Interviewer: The site on immunity protein 26, from a Bacteroidota polymorphic toxin system, mixes charged and greasy side chains across strands and loops. How can a nanobody cover the greasy ones without leaving buried charges unpaired?

The target: MIKSQLILDIFDLIFEDFEFEERLRHQIPFLKEGKTEHSTIGLFVYFDAERGIEKYKIPTENIETKDINGNAIERIDGVHLKNSELKILADINVHIKAGIIDCVEIWNMINDYPTTEPSKYELEQVWVKSKKRKLIRD

The starting nanobody: EVQLVESGGGLVQTGGSLRLSCTASGSLSNFLFMGWYRQVPGTQYELVAGIKISGYPYYEDSVKGRFTISRDNAKNTLYLQMNSLKPEDTGMYYCAGRQFDGDSLSWGQGTQVTVSS

A model of the two together, with the target as the first chain:
């Protein structure tokens, strides 16, 4: 079970209007937080998937995103994380592996990223045809 | 390892236009994100416009409708078209990018944009 409110809020916004939104949302109860990999500018939160998640796999063959070695990877984006006091304007990617939610990547576009998860923040949808929903935690 | 080189800066009058170019020594397809940043001396870097490999552009509010970011992967070049320039757009403009597994941004050397009143 995911304990981070920030991660749950990210999922709430980032899957909206995605073709397989319903299936991805059904995966969430089967996820628990695993390893977190920190970098200077951000982090990756990896998930461990519980048995039964497989029935909610999504097709991913048309996503053309590449890793540093040129291998195709699948990701969903379109949400920014903001906190001006902490100098955060961060881009968010949800990585999909074999049709299953694999990790959340947060990386700050304007500064180093703090090692402690912010409890105050704003999330905003930024893709062109989004509703531009904002979610604020104070 | 990857070098980014900006060009197209200069002196322009209010209301004028400039087009900035940023050429990469490697493939732009290796960048998850590329952006244009600006700095007035003594201030923080400001992300002016950014574009992800997925094609989602981002614009800072003060430049929306006036600036257009684009990338041409075949030419390994990132562009910033700047229209209706104002004196407050004056600053050093940097091209920067993040590779998929990079721990930081790769930065260019900067190109000066000066908008006279």
């Amino acid at each position: 079970m995911i304990k981070s409110q920030l991660i749950l809020d990210i999922f709430d916004l980032i899957f909206e209007d995605f073709e397989f939104e319903e299936r991805l949302r059904h995966q969430i109860p089967f996820l628990k937080e695993g390893k977190t990999e920190h970098s200077t500018i951000g982090l990756f939160v990896y998930f461990d998937a519980e048995r039964g998640i497989e029935k909610y796999k999504i097709p991913t063959e048309n996503i053309e995103t590449k890793d540093i070695n040129g291998n195709a990877i699948e990701r969903i984006d379109g949400v920014h994380l903001k906190n001006s006091e902490l100098k955060i304007l961060a881009d968010i990617n949800v990585h999909i592996k074999a049709g299953i939610i694999d990790c959340v990547e947060i990386w700050n576009m304007i500064n180093d990223y703090p090692t402690t998860e912010p409890s105050k923040y704003e999330l905003e949808q930024v893709w062109v045809k989004s509703k531009k929903r904002k979610l604020i935690r104070d | 390892e990857v070098q980014l080189v900006e060009s197209g800066g200069g002196l322009v009058q209010t209301g004028g236009s400039l087009r900035l170019s940023c050429t990469a020594s490697g493939s732009l397809s290796n960048f998850l994100f590329m952006g244009w940043y600006r700095q007035v001396p003594g201030t923080q870097y400001e992300l002016v416009a950014g574009i992800k490999i997925s094609g989602y552009p981002y614009y800072e509010d003060s430049v929306k409708g006036r600036f257009t970011i684009s990338r041409d992967n075949a030419k390994n070049t990132l562009y910033l078209q700047m229209n209706s320039l104002k004196p407050e757009d004056t600053g050093m403009y940097y091209c920067a990018g993040r590779q998929f597994d990079g721990d930081s941004l790769s930065w260019g050397q900067g190109t000066q944009v000066t908008v006279s009143s």

Designer: All structures and binding effects here are computed, not measured. Numbering is sequential along each chain. Each step makes substitutions in the template, the best binder so far.

Interviewer: Take L32->W, K52->R, S104->F and L105->Y. Binder K52, in CDR2, forms salt bridges with target D77 and D91; the others make only glancing contact. Does binding rise, fall or hold?

Designer: It is predicted to fall sharply, with no reliable pose. Four larger side chains may crowd the interface.

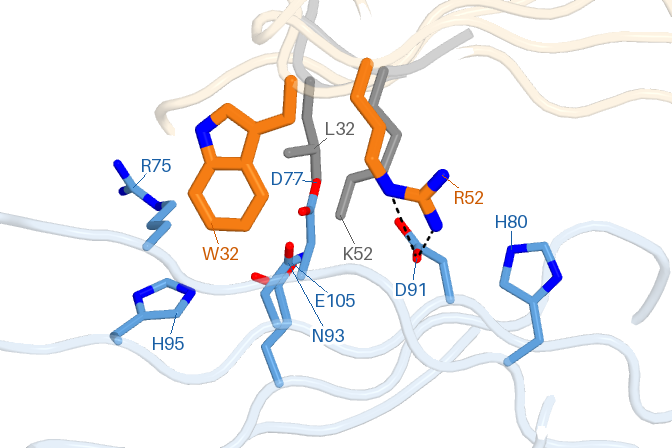
Binder K52->R and L32->W near target R75, D77 and D91, with old side chains gray, new ones orange and target residues blue. Here and below, any dashes link polar atoms that lie close in one sampled model; a bond that most other predictions lack is treated as absent in the text.

Interviewer: Do L32->Y and R98->K make it less effective? In CDR1, L32 grazes target R75 and N93; in CDR3, R98 pairs with target E105 and leans on W107.

Designer: No, more effective by prediction, so this becomes the template. Y32 rests against target R75 and N93 and hydrogen-bonds to D77, D91 and N93, while K98 keeps arginine's contacts. Tyrosine's hydroxyl plausibly suits that polar cluster, though neither substitution is isolated.

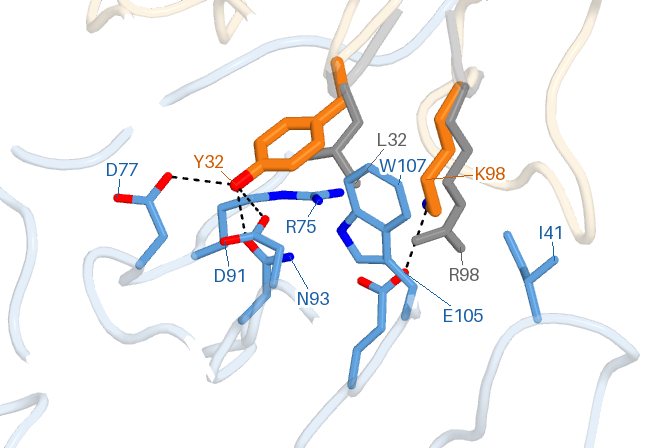
Binder L32->Y and R98->K with target D77, D91, N93 and E105.

Interviewer: Are D103->Y and L105->W, in CDR3, a downgrade? D103 sits against target S39, and L105 brushes I41, W107 and M109.

Designer: Yes, a large predicted downgrade. Y103 adds target E37 and F44 as partners, and W105 meets I41 and W107. Contacts elsewhere disappear, including binder F100 with target I73, so the rings may shift the fit.

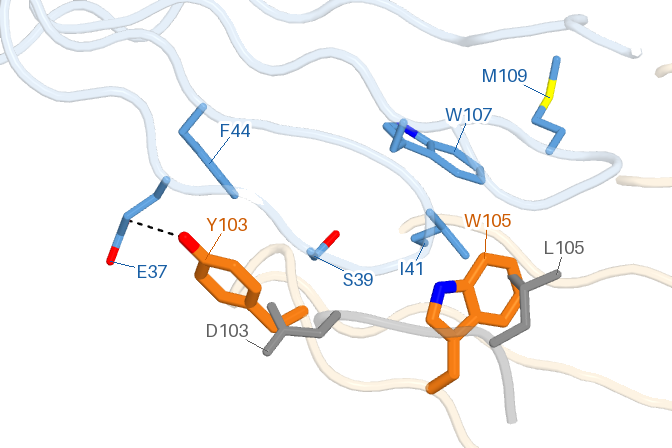
Binder D103->Y and L105->W with target E37, F44, I41 and W107.

Interviewer: What do F33->M, K52->D, Y56->R and K98->L do? F33 covers target W107 and M109, Y56 lies along the V126 to V128 loop, and both lysines form salt bridges.

Designer: They greatly lower predicted binding and leave no credible pose. Both lysines' bridges are sacrificed, and D52 would face two target aspartates, probably repelling them.

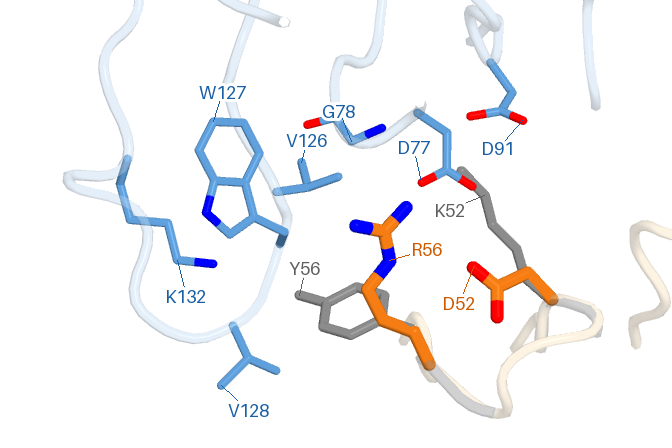
Binder Y56->R and K52->D, laid onto the earlier pose, near target D77, D91 and W127.

Interviewer: Do F33->D, Y56->F, Y58->K and S104->A weaken it? F33 covers target W107 and M109, Y56 hydrogen-bonds to V126's backbone, Y58 contacts L89, and S104 skims I41.

Designer: Yes, severely in the model, which cannot place the binder reliably. Two charges introduced against greasy surface are plausible causes.

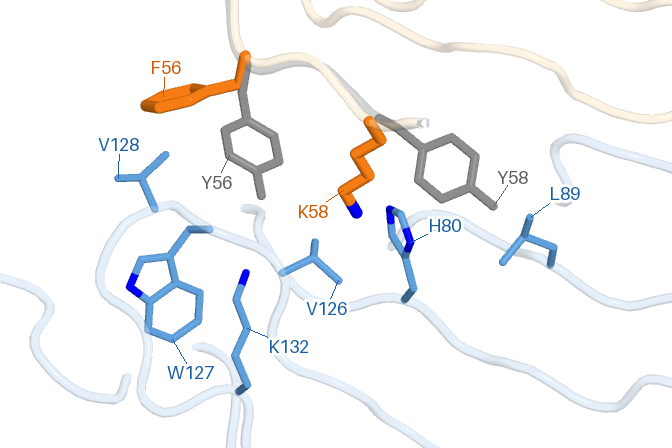
Binder Y56->F and Y58->K, laid onto the earlier pose, near target L89 and V126.

Interviewer: Are N30->M, K98->S, D103->F and S104->R a downgrade? The old residues meet target I68, E105 with W107, S39 and, faintly, I41, respectively.

Designer: Yes, a steep predicted one, with the pose uncertain. Serine cannot replace the salt bridge, but the other substitutions may share the blame.

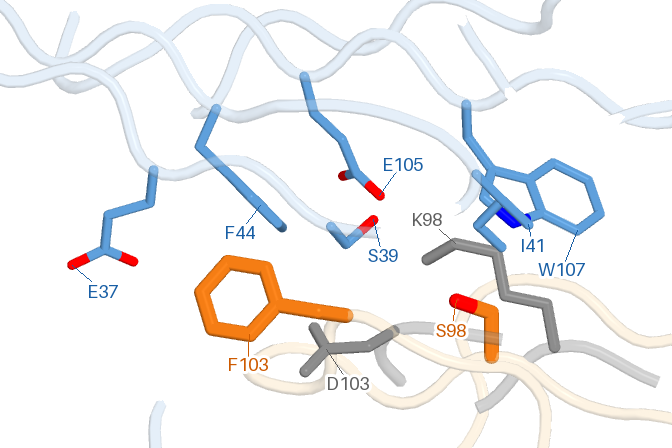
Binder D103->F and K98->S near target S39, E105 and W107.

Interviewer: Where do N30->Y, F33->D and Y58->Q take binding? The originals touch target I68, W107 with M109, and L89, respectively.

Designer: Far down, by prediction, with no dependable pose. Aspartate at 33 is again suspect, since burying its charge would be costly.

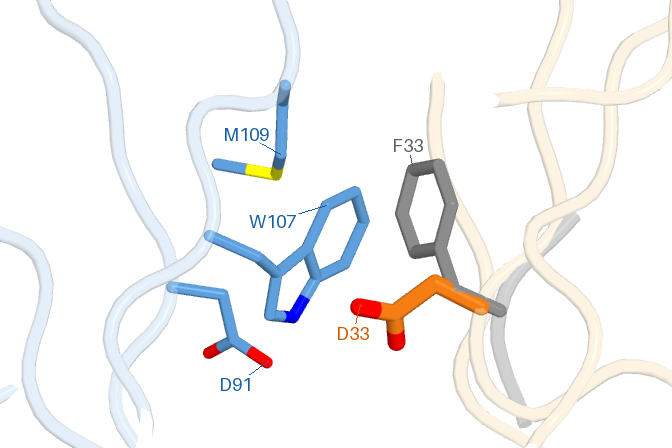
Binder F33->D, laid onto the earlier pose, near target W107 and M109.

Interviewer: Do K98->W, F100->D and D103->H impair it? K98 pairs with target E105, F100 lies against I73 and R75, and D103 meets S39.

Designer: Yes, the model finds it far less effective and settles on no pose. Removing a salt bridge and an aromatic contact together may be too much.

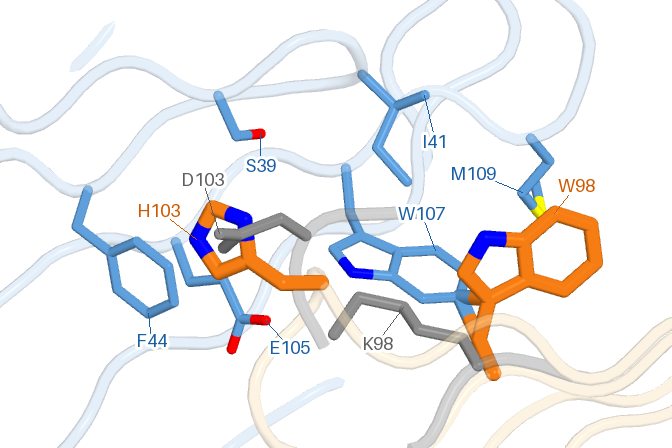
Binder K98->W and D103->H near target S39, E105 and W107.

Interviewer: Are K52->D, Y58->G, D103->T and L105->K a downgrade? K52 bridges target D77 and D91, Y58 contacts L89, D103 meets S39, and L105 grazes I41, W107 and M109.

Designer: Yes, a large predicted one, without a trustworthy pose. The charge reversal at 52 recurs as a likely cause.

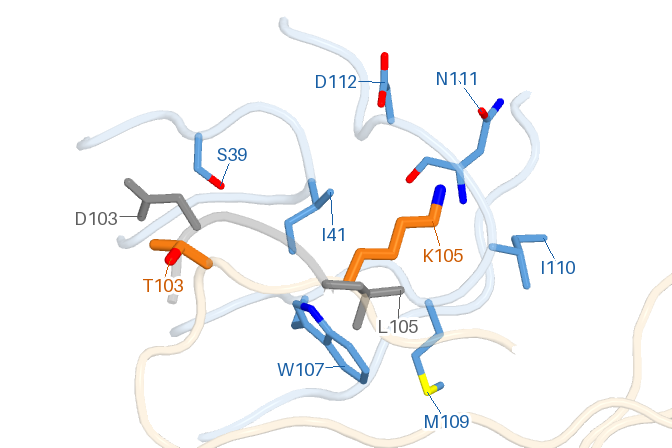
Binder L105->K and D103->T near target S39, W107 and M109.

Interviewer: How do N30->I and K98->L affect binding? N30 touches target I68, and K98 engages E105 and W107.

Designer: They lower it in the prediction. I30 finds no lasting partner. L98 nestles against target I41 and W107 but cannot pair with E105, suggesting that greasy contact alone is a poor replacement.

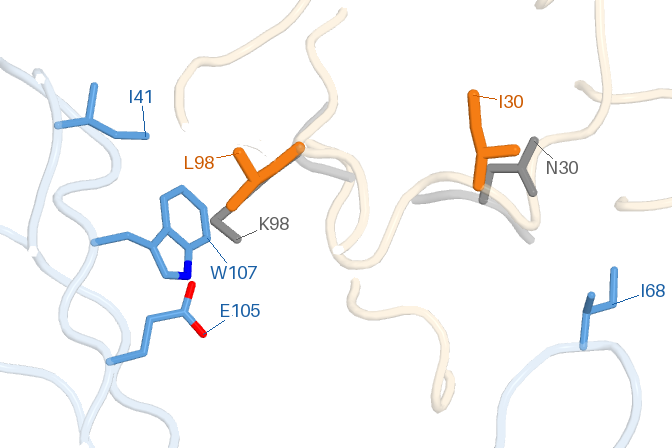
Binder K98->L and N30->I with target I41, I68, E105 and W107.

Interviewer: Do N30->R, F33->W, Y56->N and D103->I make it less effective? The originals contact target I68, W107 with M109, the V126 loop, and S39, respectively.

Designer: No, it is predicted to be more effective and becomes the template. R30, W33 and I103 keep those partners, while N56 only grazes target V128. Binder D101 gains a salt bridge with target R75 but sits close to the like-charged E105. Tryptophan may cover the greasy patch better, though credit cannot be assigned.

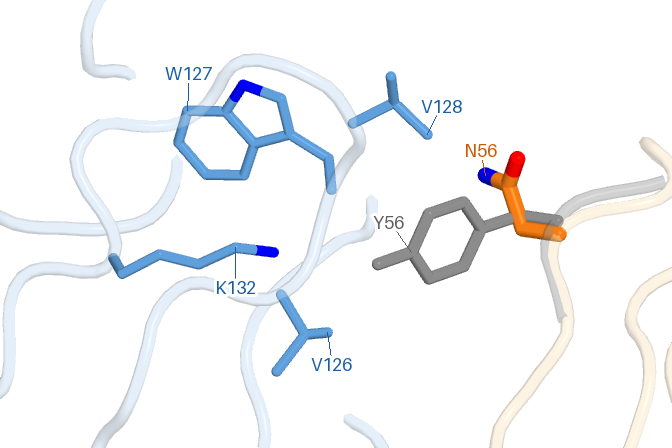
Binder Y56->N beside target V126, W127 and V128.

Interviewer: Are R30->F, Y32->I, F100->Y and G102->K a downgrade? R30 touches target I68, Y32 bonds to D77, D91 and N93, F100 meets I73, and G102 skims I41 and E105.

Designer: No, essentially a lateral move in the model, so the template stays. I32 keeps only target R75, but Y100 adds R75 and a hydrogen bond to H95, and binder N56 and I103 gain hydrogen bonds involving backbone atoms. Those gains may offset the losses.

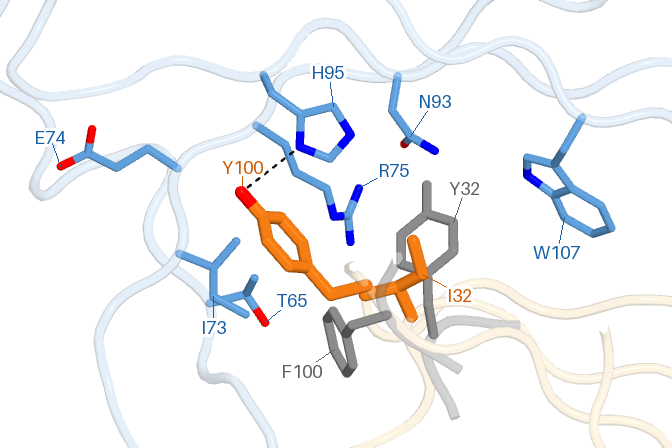
Binder F100->Y and Y32->I with target I73, R75, N93 and H95.

Interviewer: What about Y32->W and S104->P? Y32 has its hydrogen bonds to target D77, D91 and N93, and S104 brushes I41.

Designer: Predicted binding drops. W32 lies against target R75, N93 and W107 but makes none of those bonds, and P104 has no steady contact. The lost hydroxyl may matter, as may proline's constraint on the backbone.

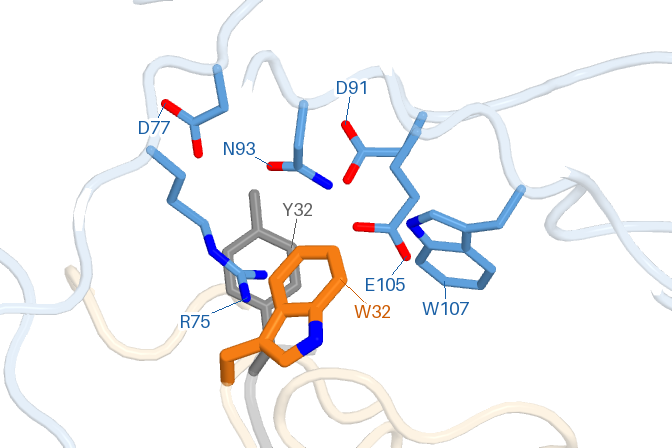
Binder Y32->W with target R75, D77, D91, N93 and W107.

Interviewer: Do S29->L, Y58->Q and D101->N weaken it? S29 has no regular partner, Y58 rests on target H80 and L89, and D101 pairs with R75 near E105.

Designer: No, they strengthen predicted binding, giving a new template. L29 grazes target I68, and Q58 grazes H80 and M109. N101 meets target F44 and hydrogen-bonds to R75. A neutral amide plausibly keeps that partner without repelling E105, though it is not tested alone.

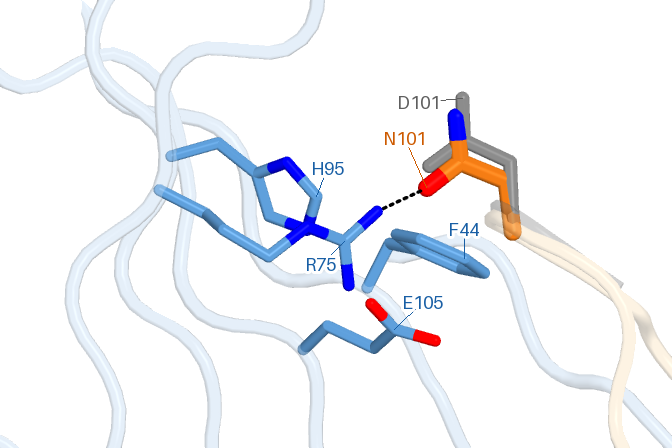
Binder D101->N with target F44, R75 and E105.

Interviewer: Are Y32->F, N56->H and S104->T a downgrade? Y32 bonds to the target's polar cluster, N56 brushes the V126 loop, and S104 skims I41.

Designer: Yes, a predicted downgrade. H56 bonds to target V126's backbone, and T104 changes little. F32 touches target R75 and W107 but loses the hydrogen bonds, and binder N101 loses its bond to R75. The missing hydroxyl is again a likely factor.

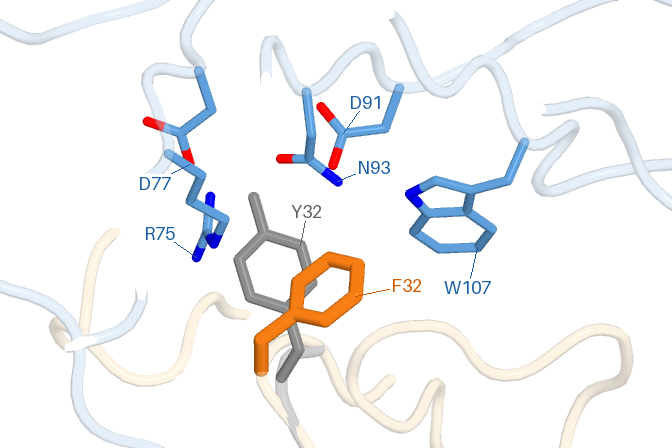
Binder Y32->F with target R75, D77, D91 and N93.

Interviewer: Do L29->F and Y32->W raise, lower or preserve binding? L29 grazes target I68, and Y32 bonds to D77, D91 and N93.

Designer: They lower it greatly in the prediction, with no reliable pose. Added bulk may compound the lost hydrogen bonds.

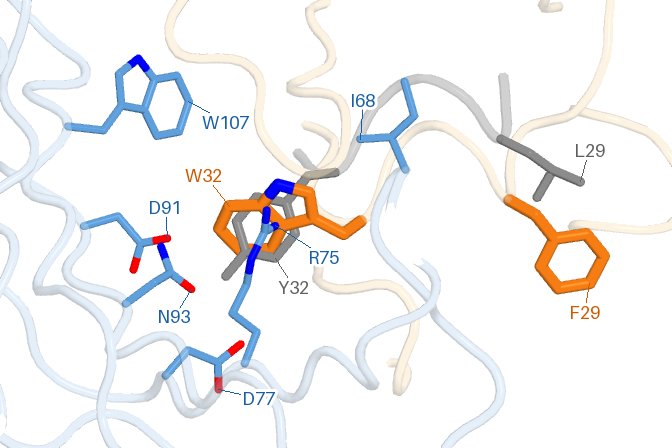
Binder Y32->W and L29->F near target I68, D77, D91 and N93.

Interviewer: Which design is best overall?

Designer: The template from step 14, which carries the substitutions of steps 2, 11 and 14. It is predicted to bind far better than the start, with a confidently modelled interface.

Its sequence: EVQLVESGGGLVQTGGSLRLSCTASGSLLRFYWMGWYRQVPGTQYELVAGIKISGNPQYEDSVKGRFTISRDNAKNTLYLQMNSLKPEDTGMYYCAGKQFNGISLSWGQGTQVTVSS

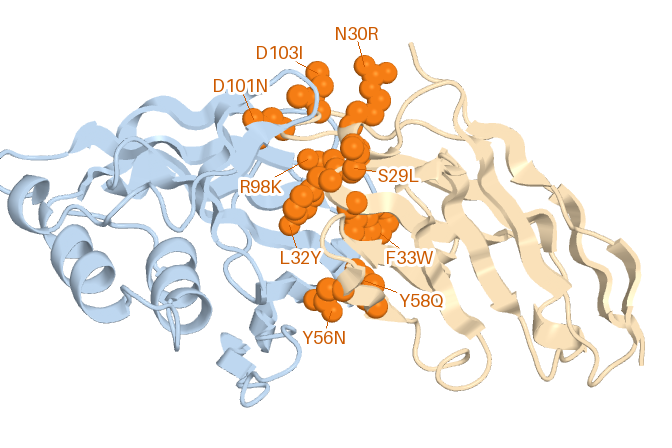
The final complex, target pale blue and binder pale orange, with side chains that differ from the start as orange spheres.

Interviewer: What does this target want from a binder?

Designer: The predictions favor lysines at binder 52 and 98, facing target D77 with D91, and E105. They favor tyrosine at 32, whose hydroxyl reaches the polar cluster, although one variant holds level without it. Target W107 and M109 suit an aromatic at 33, with framework Y37 and L47 also engaging M109. Near target R75, the preferred pairing is a ring at 100 and a neutral amide at 101. Binder 56 and 58 can do without rings.

The predictions disfavor acids at 33 or 52, loss of the positive charge at 98, tryptophan or phenylalanine at 32, and rings at 103 or 105. Because substitutions always come in groups, these are inferred preferences.